Side-chain changes in a nanobody against an MmcQ/YjbR family protein

The target is an MmcQ/YjbR family DNA-binding protein from Pseudomonadota: MTPKQVEAAALALPGAALSIQWGDDRVYKVGGKMFAAMGAGKAPALSFKVGEVAFEMLIEREGVIPAPYLARAKWVQLTTLKAMDAVEIRERLGEAHRLVVEKLPKKLRPA

The starting nanobody, numbered sequentially along its chain, is: EVQLVESGGGLVQPGRSLTLSCAASGFSVRDAAMGWYRQAPGKQRELVAAIVGDNTSYADSVKGRFTISRDNAKNSIYLQMNSLRPEDTALYYCAARRGLFAPKHYWGQGTQVTVSS

The two are predicted to dock like this:
């Protein structure tokens, strides 16, 4: 998956919005809360929210680490987009979005 | 030049409280991923608490007892440590990354917290 394809997939999710933060980081938010983030450049890393069971399984995979500063919130980081195939990245982005939405106040959830 | 300066460590009895402070310079704490790590003798350094944007998170062993906060006006972060236990004894480090994917991690010198009868 290319960085452009990852971003398109993240922004296709209901209520998803891009915020450029912390310099050039591409942060994907729903209801004002981030669910995924990607670095700038040609070969960026990608971080996203996961479930507790998924966190423990995913961090055992090559190229997948606990996200720095976000590991306690159960975020993982793909050190390269090649660490995970396109189908799984799309599924993980959708799951990250769902996990964040379910914790939003009702008024902030996308219709 | 980026600097992180911790303070507030000391010797305290179990059940007591301490507040750690970290004054940052060379960047705005608002624009960074920041956290508190600790390292006890013979153990690996572990993330205790982190603040990233509006997200705060904690190690399970400190959840409910420790609170991380950020004061943008003082360009500082804090760790309020309540109900301290002997197992909280460690060297506590302030850490920062000026972007979620920036290659450089900045560390303070550490401040010692000792919880003992």
């Amino acid at each position: 998956m290319t960085p452009k394809q990852v971003e398109a997939a993240a922004l296709a999710l209901p209520g998803a919005a891009l915020s450029i933060q912390w310099g050039d980081d591409r942060v994907y938010k729903v209801g004002g809360k981030m669910f995924a983030a990607m670095g700038a450049g040609k070969a960026p890393a990608l971080s996203f929210k996961v479930g507790e069971v998924a966190f423990e399984m995913l961090i055992e995979r090559e190229g997948v680490i606990p996200a720095p500063y976000l590991a306690r919130a159960k975020w993982v980081q793909l050190t390269t987009l090649k660490a995970m195939d396109a189908v799984e990245i799309r599924e993980r982005l959708g799951e990250a979005h769902r996990l964040v939405v379910e914790k939003l106040p009702k008024k902030l959830r996308p219709a | 030049e980026v600097q992180l300066v911790e303070s507030g460590g000391g010797l305290v009895q179990p059940g007591r409280s301490l507040t750690l402070s970290c004054a940052a310079s060379g960047f705005s704490v608002r624009d960074a991923a920041m956290g508190w790590y600790r390292q006890a003798p013979g153990k690996q350094r572990e993330l205790v608490a982190a603040i990233v944007g509006d997200n705060t998170s904690y190690a399970d062993s400190v959840k409910g007892r420790f609170t991380i906060s950020r004061d943008n006006a003082k360009n500082s972060i804090y760790l309020q440590m309540n109900s301290l236990r002997p197992e909280d004894t460690a060297l506590y480090y302030c850490a920062a990354r000026r972007g979620l994917f920036a290659p450089k991690h900045y560390w303070g010198q550490g401040t010692q917290v000792t919880v003992s009868s």

All structures and binding outcomes here are computed predictions, not laboratory measurements.

1. What does p.Leu100Lys do in the nanobody's CDR3 loop? It is predicted to be very harmful, and the starting design remains the incumbent. Leu100 rests against target Trp22 and makes a backbone hydrogen bond to target Asp25. Lysine yields no reliable model of the complex, so the need for a hydrophobic side chain here is only an inference.

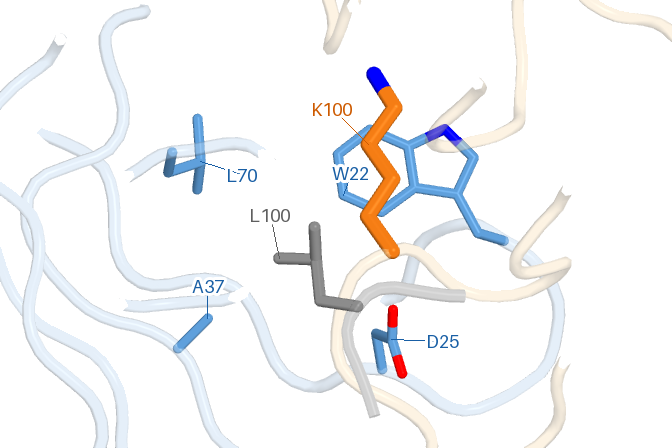
The p.Leu100Lys change, with the old side chain gray, the new one orange, and target Trp22, Asp25, Ala37 and Leu70 blue. Here and below, any dashes link polar atoms that lie close in one sampled model; the text counts only contacts that most of the models share.

2. How does p.Ser57Met fare in CDR2? This candidate ranks far lower. The small serine sits against target Arg72 and Ala73, and with methionine the nanobody cannot be placed with confidence. There may be too little room for a long side chain.

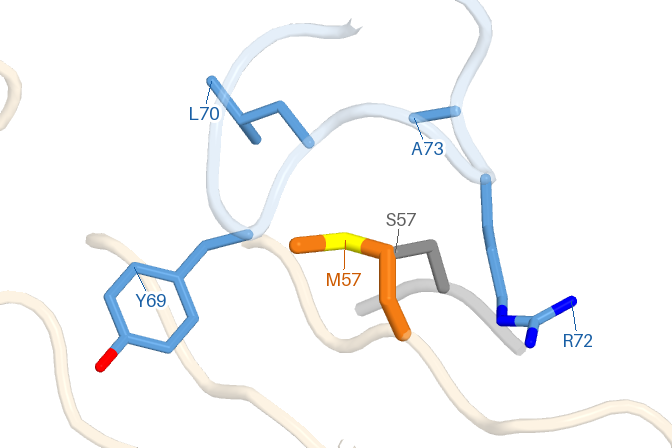
The p.Ser57Met change with target Tyr69, Leu70, Arg72 and Ala73.

3. What if that side chain is removed, with p.Ser57Gly? The change is predicted to be harmless, but the incumbent stays. Glycine only grazes target Arg72 and Ala73, and binder Glu46 loses its salt bridge to Arg72. Possibly in compensation, binder Asp54 pairs with target Lys33 and binder Asn55 meets target Leu70.

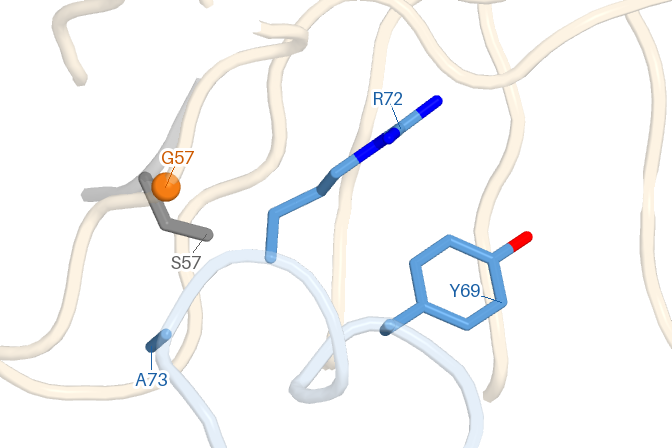
The p.Ser57Gly change with target Tyr69, Arg72 and Ala73.

4. What comes of an aromatic ring in CDR2, through p.Asn55Phe? The calculation disfavors it. Asn55 just brushes target Met34, whereas phenylalanine lies against target Leu70 and Ala73. This added hydrophobic contact does not explain the decline.

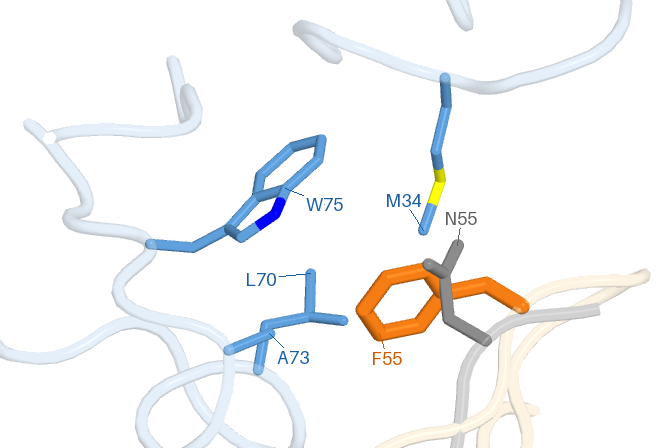
The p.Asn55Phe change with target Met34, Leu70, Ala73 and Trp75.

5. Where does p.Gly35Ile, in CDR1, rank? Far below the incumbent. Gly35 lies just within reach of target Tyr69, and the isoleucine candidate has no dependable bound structure. A branched side chain may crowd the space around that tyrosine.

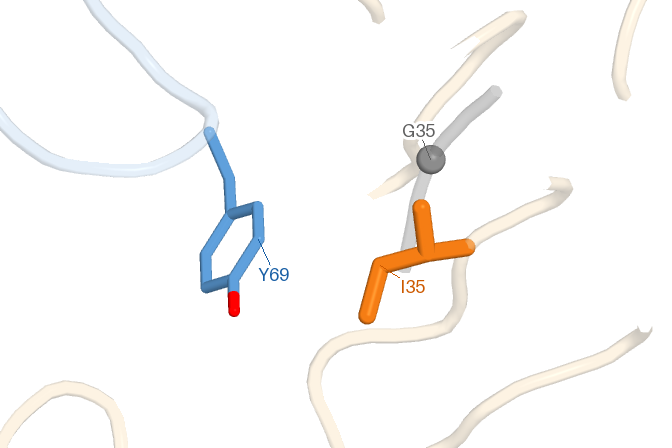
The p.Gly35Ile change with target Tyr69.

6. What happens with p.Gly99His in CDR3? The candidate is predicted to bind more weakly. Glycine hardly reaches target Trp22 and Asp25, while histidine contacts both and hydrogen-bonds to Asp25. Binder Asp31 also meets Trp22. However, binder Glu46 loses its salt bridge, and binder Leu47 and Val52 lose their packing against target Tyr69 and Trp22, respectively. Those losses seem to outweigh the gains.

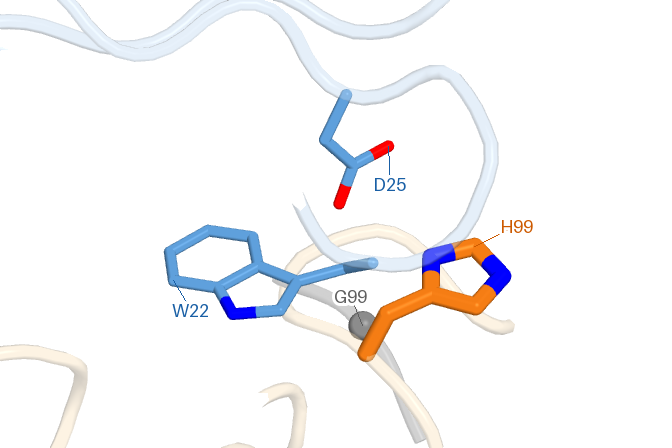
The p.Gly99His change with target Trp22 and Asp25.

7. And a hydrophobic residue there, p.Gly99Leu? It is computed to be strongly unfavorable, with no trustworthy arrangement of the two proteins. Since histidine also ranks lower, the loop may depend on glycine's small size or backbone freedom beside target Trp22 and Asp25.

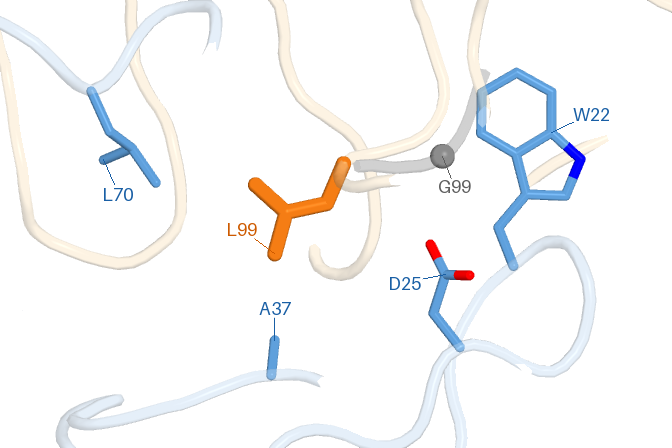
The p.Gly99Leu change with target Trp22, Asp25, Ala37 and Leu70.

8. What does p.Ala33Ile do in CDR1? It is predicted to be helpful, and this candidate becomes the incumbent. Alanine contacts only target Tyr69, while isoleucine keeps that contact and also reaches target Trp22. The larger aliphatic group probably fills space between the two aromatic residues.

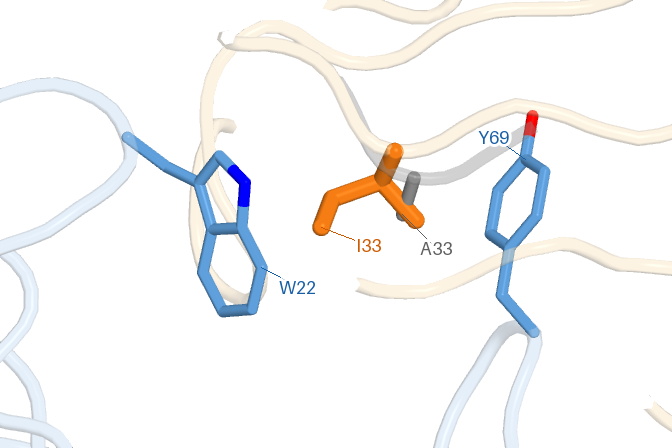
The p.Ala33Ile change with target Trp22 and Tyr69.

9. How does the new incumbent respond to p.Asn55Asp in CDR2? The calculation favors the change, which is carried forward with Ile33. Asparagine's faint contact with target Met34 gives way to a salt bridge with target Lys33. Aspartate is nearly the same size, so its charge likely supplies a benefit that phenylalanine's bulk cannot.

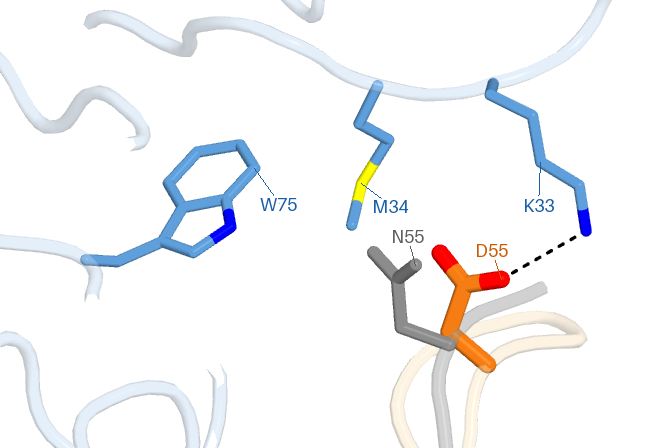
The p.Asn55Asp change with target Lys33, Met34 and Trp75.

10. Back in CDR1, what about p.Gly35Leu? It ranks far lower. Leucine packs against target Tyr69, which glycine scarcely reaches, and a salt bridge and hydrogen bonds appear elsewhere. Yet binder Tyr37 loses Tyr69, and binder Glu46 and Leu47 lose their bonds to target Arg72. Taken with isoleucine, this suggests that bulk here disturbs how the nanobody sits.

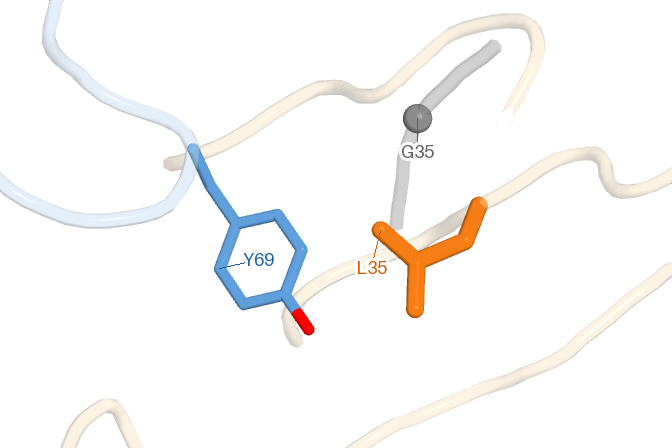
The p.Gly35Leu change with target Tyr69.

11. What follows from p.Arg97Phe in CDR3? Binding is predicted to be much weaker. Arginine lies along target Pro68 and Tyr69, but phenylalanine keeps only Tyr69. Although binder Val52 gains target Met34, framework residues Tyr37 and Leu47 lose Tyr69 and the Glu46 salt bridge breaks. The rigid ring may fit poorly where a flexible chain lay.

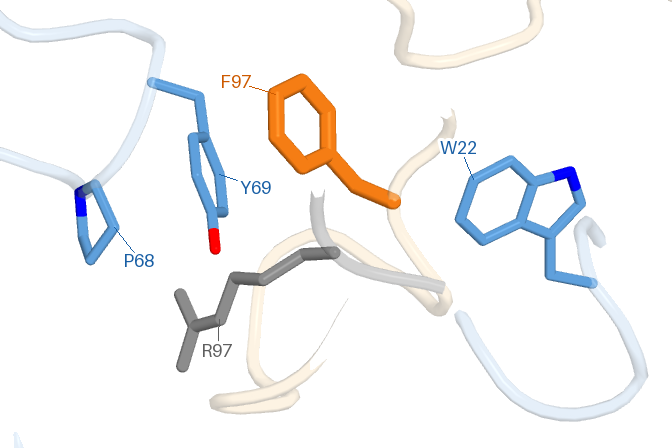
The p.Arg97Phe change with target Trp22, Pro68 and Tyr69.

12. How does p.Phe101Leu, also in CDR3, compare? It is computed to be highly unfavorable. Phe101 nestles among target Asp25, Ala37, Met38, Gly39, Ala45, Ser47 and Gln77. Leucine retains most of these but loses Asp25 and Ser47, suggesting that the site needs the ring's size and shape as well as its hydrophobicity.

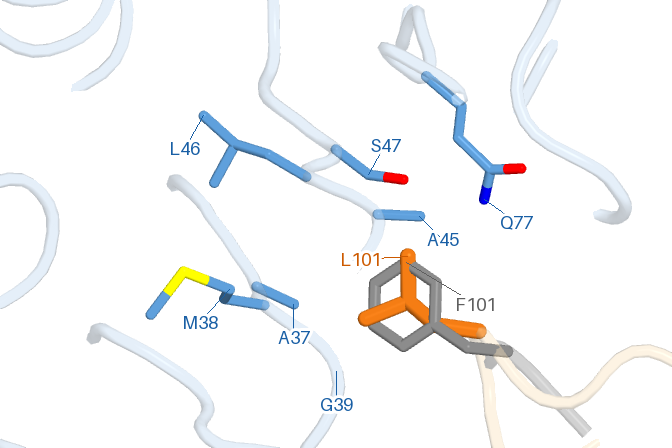
The p.Phe101Leu change with target Ala37, Met38, Gly39, Ala45, Ser47 and Gln77.

13. What of a flexible, uncharged chain in CDR3, with p.Arg97Met? The candidate ranks lower. Methionine preserves arginine's contacts with target Pro68 and Tyr69, which may be why it costs less than phenylalanine. Binder Phe101 gains target Leu46 while binder Ser57 loses target Ala73, shifts that do not clearly account for the decline.

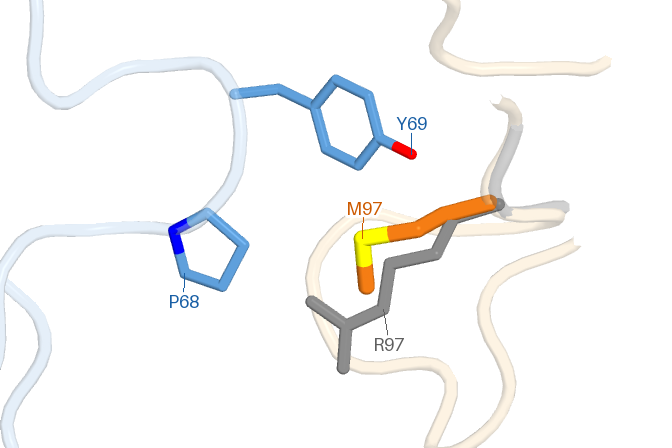
The p.Arg97Met change with target Pro68 and Tyr69.

14. And if the charge is reversed, with p.Arg97Glu? The calculation strongly disfavors it. No convincing complex emerges to show what becomes of the contacts with target Pro68 and Tyr69. The three replacements together suggest that arginine's length, positive charge or both matter.

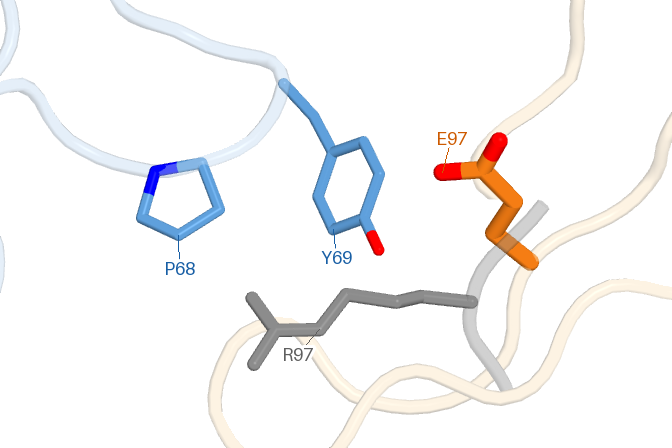
The p.Arg97Glu change with target Pro68 and Tyr69.

15. What does p.Ala95Lys do at the base of CDR3? It is predicted to be very harmful. Alanine's methyl group sits against target Tyr69, and with lysine the binding geometry is uncertain. A long, charged chain is probably hard to accommodate there.

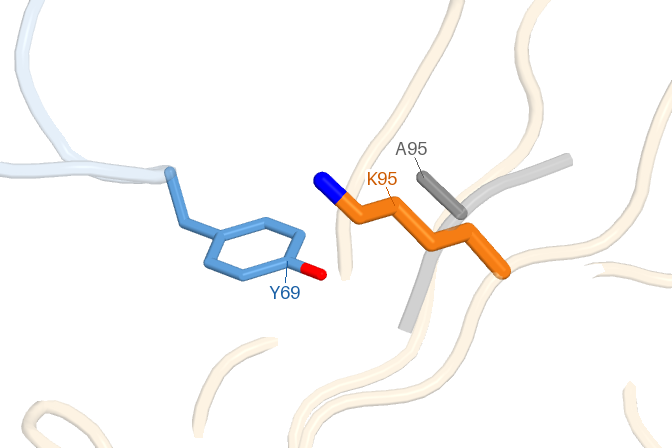
The p.Ala95Lys change with target Tyr69.

16. What is the effect of trimming a CDR1 side chain with p.Ile33Val? The candidate ranks about level, and the incumbent keeps Ile33. Valine still contacts both target Trp22 and Tyr69, and binder Val52 picks up target Met34. Either branched residue appears able to span a gap that alanine cannot.

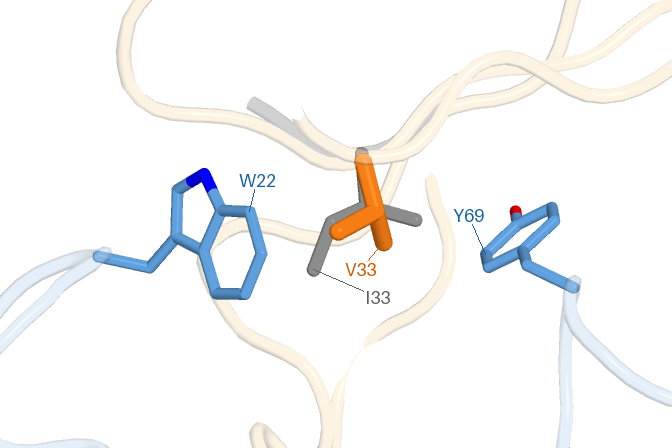
The p.Ile33Val change with target Trp22 and Tyr69.

17. How does a polar residue fare in CDR3, with p.Phe101Asn? This candidate is predicted to bind far more weakly. Of the ring's target partners, asparagine retains only Gly39 and Ala45, and binder Glu46 and Leu47 let go of target Arg72. Like leucine, it seems to leave the site underfilled.

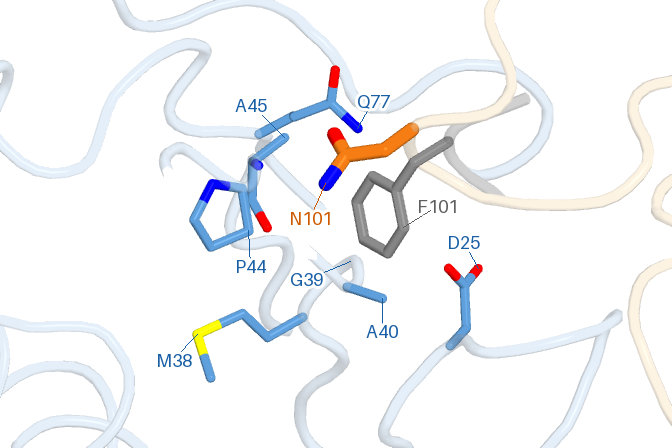
The p.Phe101Asn change with target Asp25, Met38, Gly39, Ala45 and Gln77.

18. What about p.Ser57Lys in CDR2? It is computed to be very unfavorable. Lysine keeps serine's contact with target Ala73 but trades Arg72 for Leu70. Binder Glu46 and Leu47 lose their bonds to Arg72, and binder Ala50 loses target Tyr69. Repulsion from Arg72 may contribute, though the result with neutral methionine points to size.

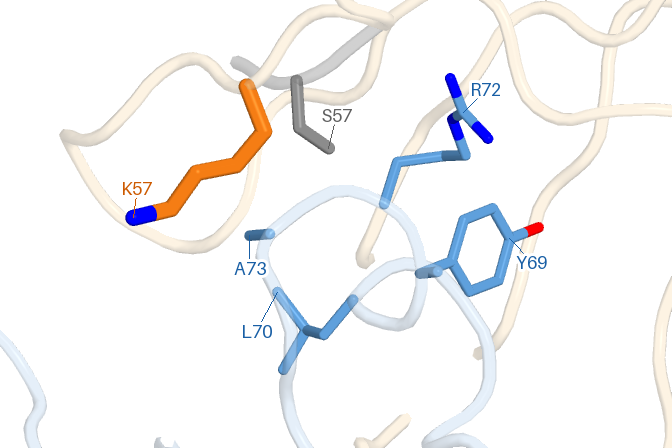
The p.Ser57Lys change with target Tyr69, Leu70, Arg72 and Ala73.

19. Where does p.His105Asp, in CDR3, rank? Far higher, making this candidate the incumbent. His105 hydrogen-bonds to target Tyr69 in the starting design but only skims it once Ile33 and Asp55 are present. Aspartate restores both packing and a hydrogen bond, plausibly because its compact carboxylate is a good acceptor for the tyrosine hydroxyl.

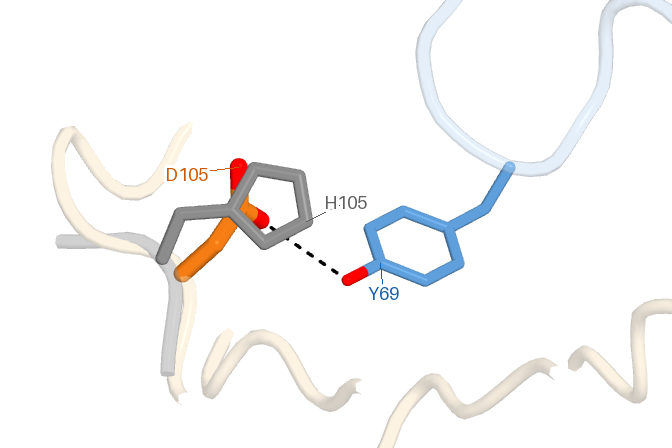
The p.His105Asp change with target Tyr69.

The best design overall carries p.Ala33Ile + p.Asn55Asp + p.His105Asp and has a confidently modelled interface. It is predicted to bind much more tightly than the starting nanobody, and its sequence is: EVQLVESGGGLVQPGRSLTLSCAASGFSVRDAIMGWYRQAPGKQRELVAAIVGDDTSYADSVKGRFTISRDNAKNSIYLQMNSLRPEDTALYYCAARRGLFAPKDYWGQGTQVTVSS

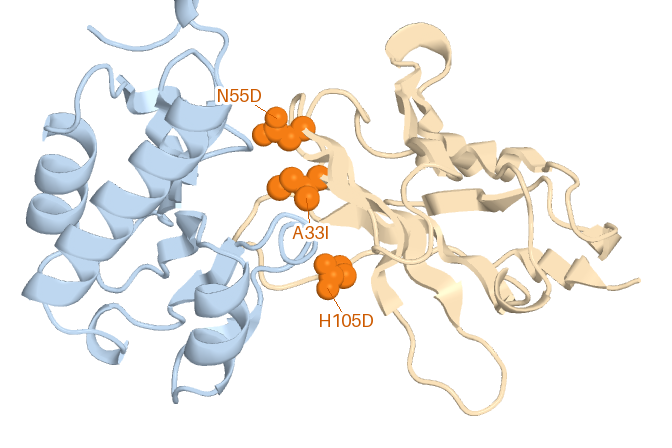
The final complex, with the target pale blue, the binder pale orange and the side chains that differ from the start as orange spheres.

What, then, does this target want from a binder? The predictions favor a close fit around target Tyr69, supplied by binder Tyr37, Leu47, Ala50, Val52 and the backbone of Ala96, along with a small alanine at 95, arginine at 97 and a hydrogen-bonding aspartate at 105. Isoleucine or valine at 33 links that tyrosine to target Trp22, which hydrophobic binder Leu100 also contacts. At 101, they favor phenylalanine's full ring against the target patch around Ala37, Ser47 and Gln77. They also favor complementary charges, with binder Asp55 facing target Lys33 and binder Glu46 facing target Arg72.

The predictions disfavor bulk at binder positions 35, 57 and 99, phenylalanine at 55, lysine at 95 or 100, smaller residues at 101, and every replacement tried for Arg97. A new contact is not enough in itself: several lower-ranking candidates gain one while loosening the framework's modelled hold on target Tyr69 and Arg72.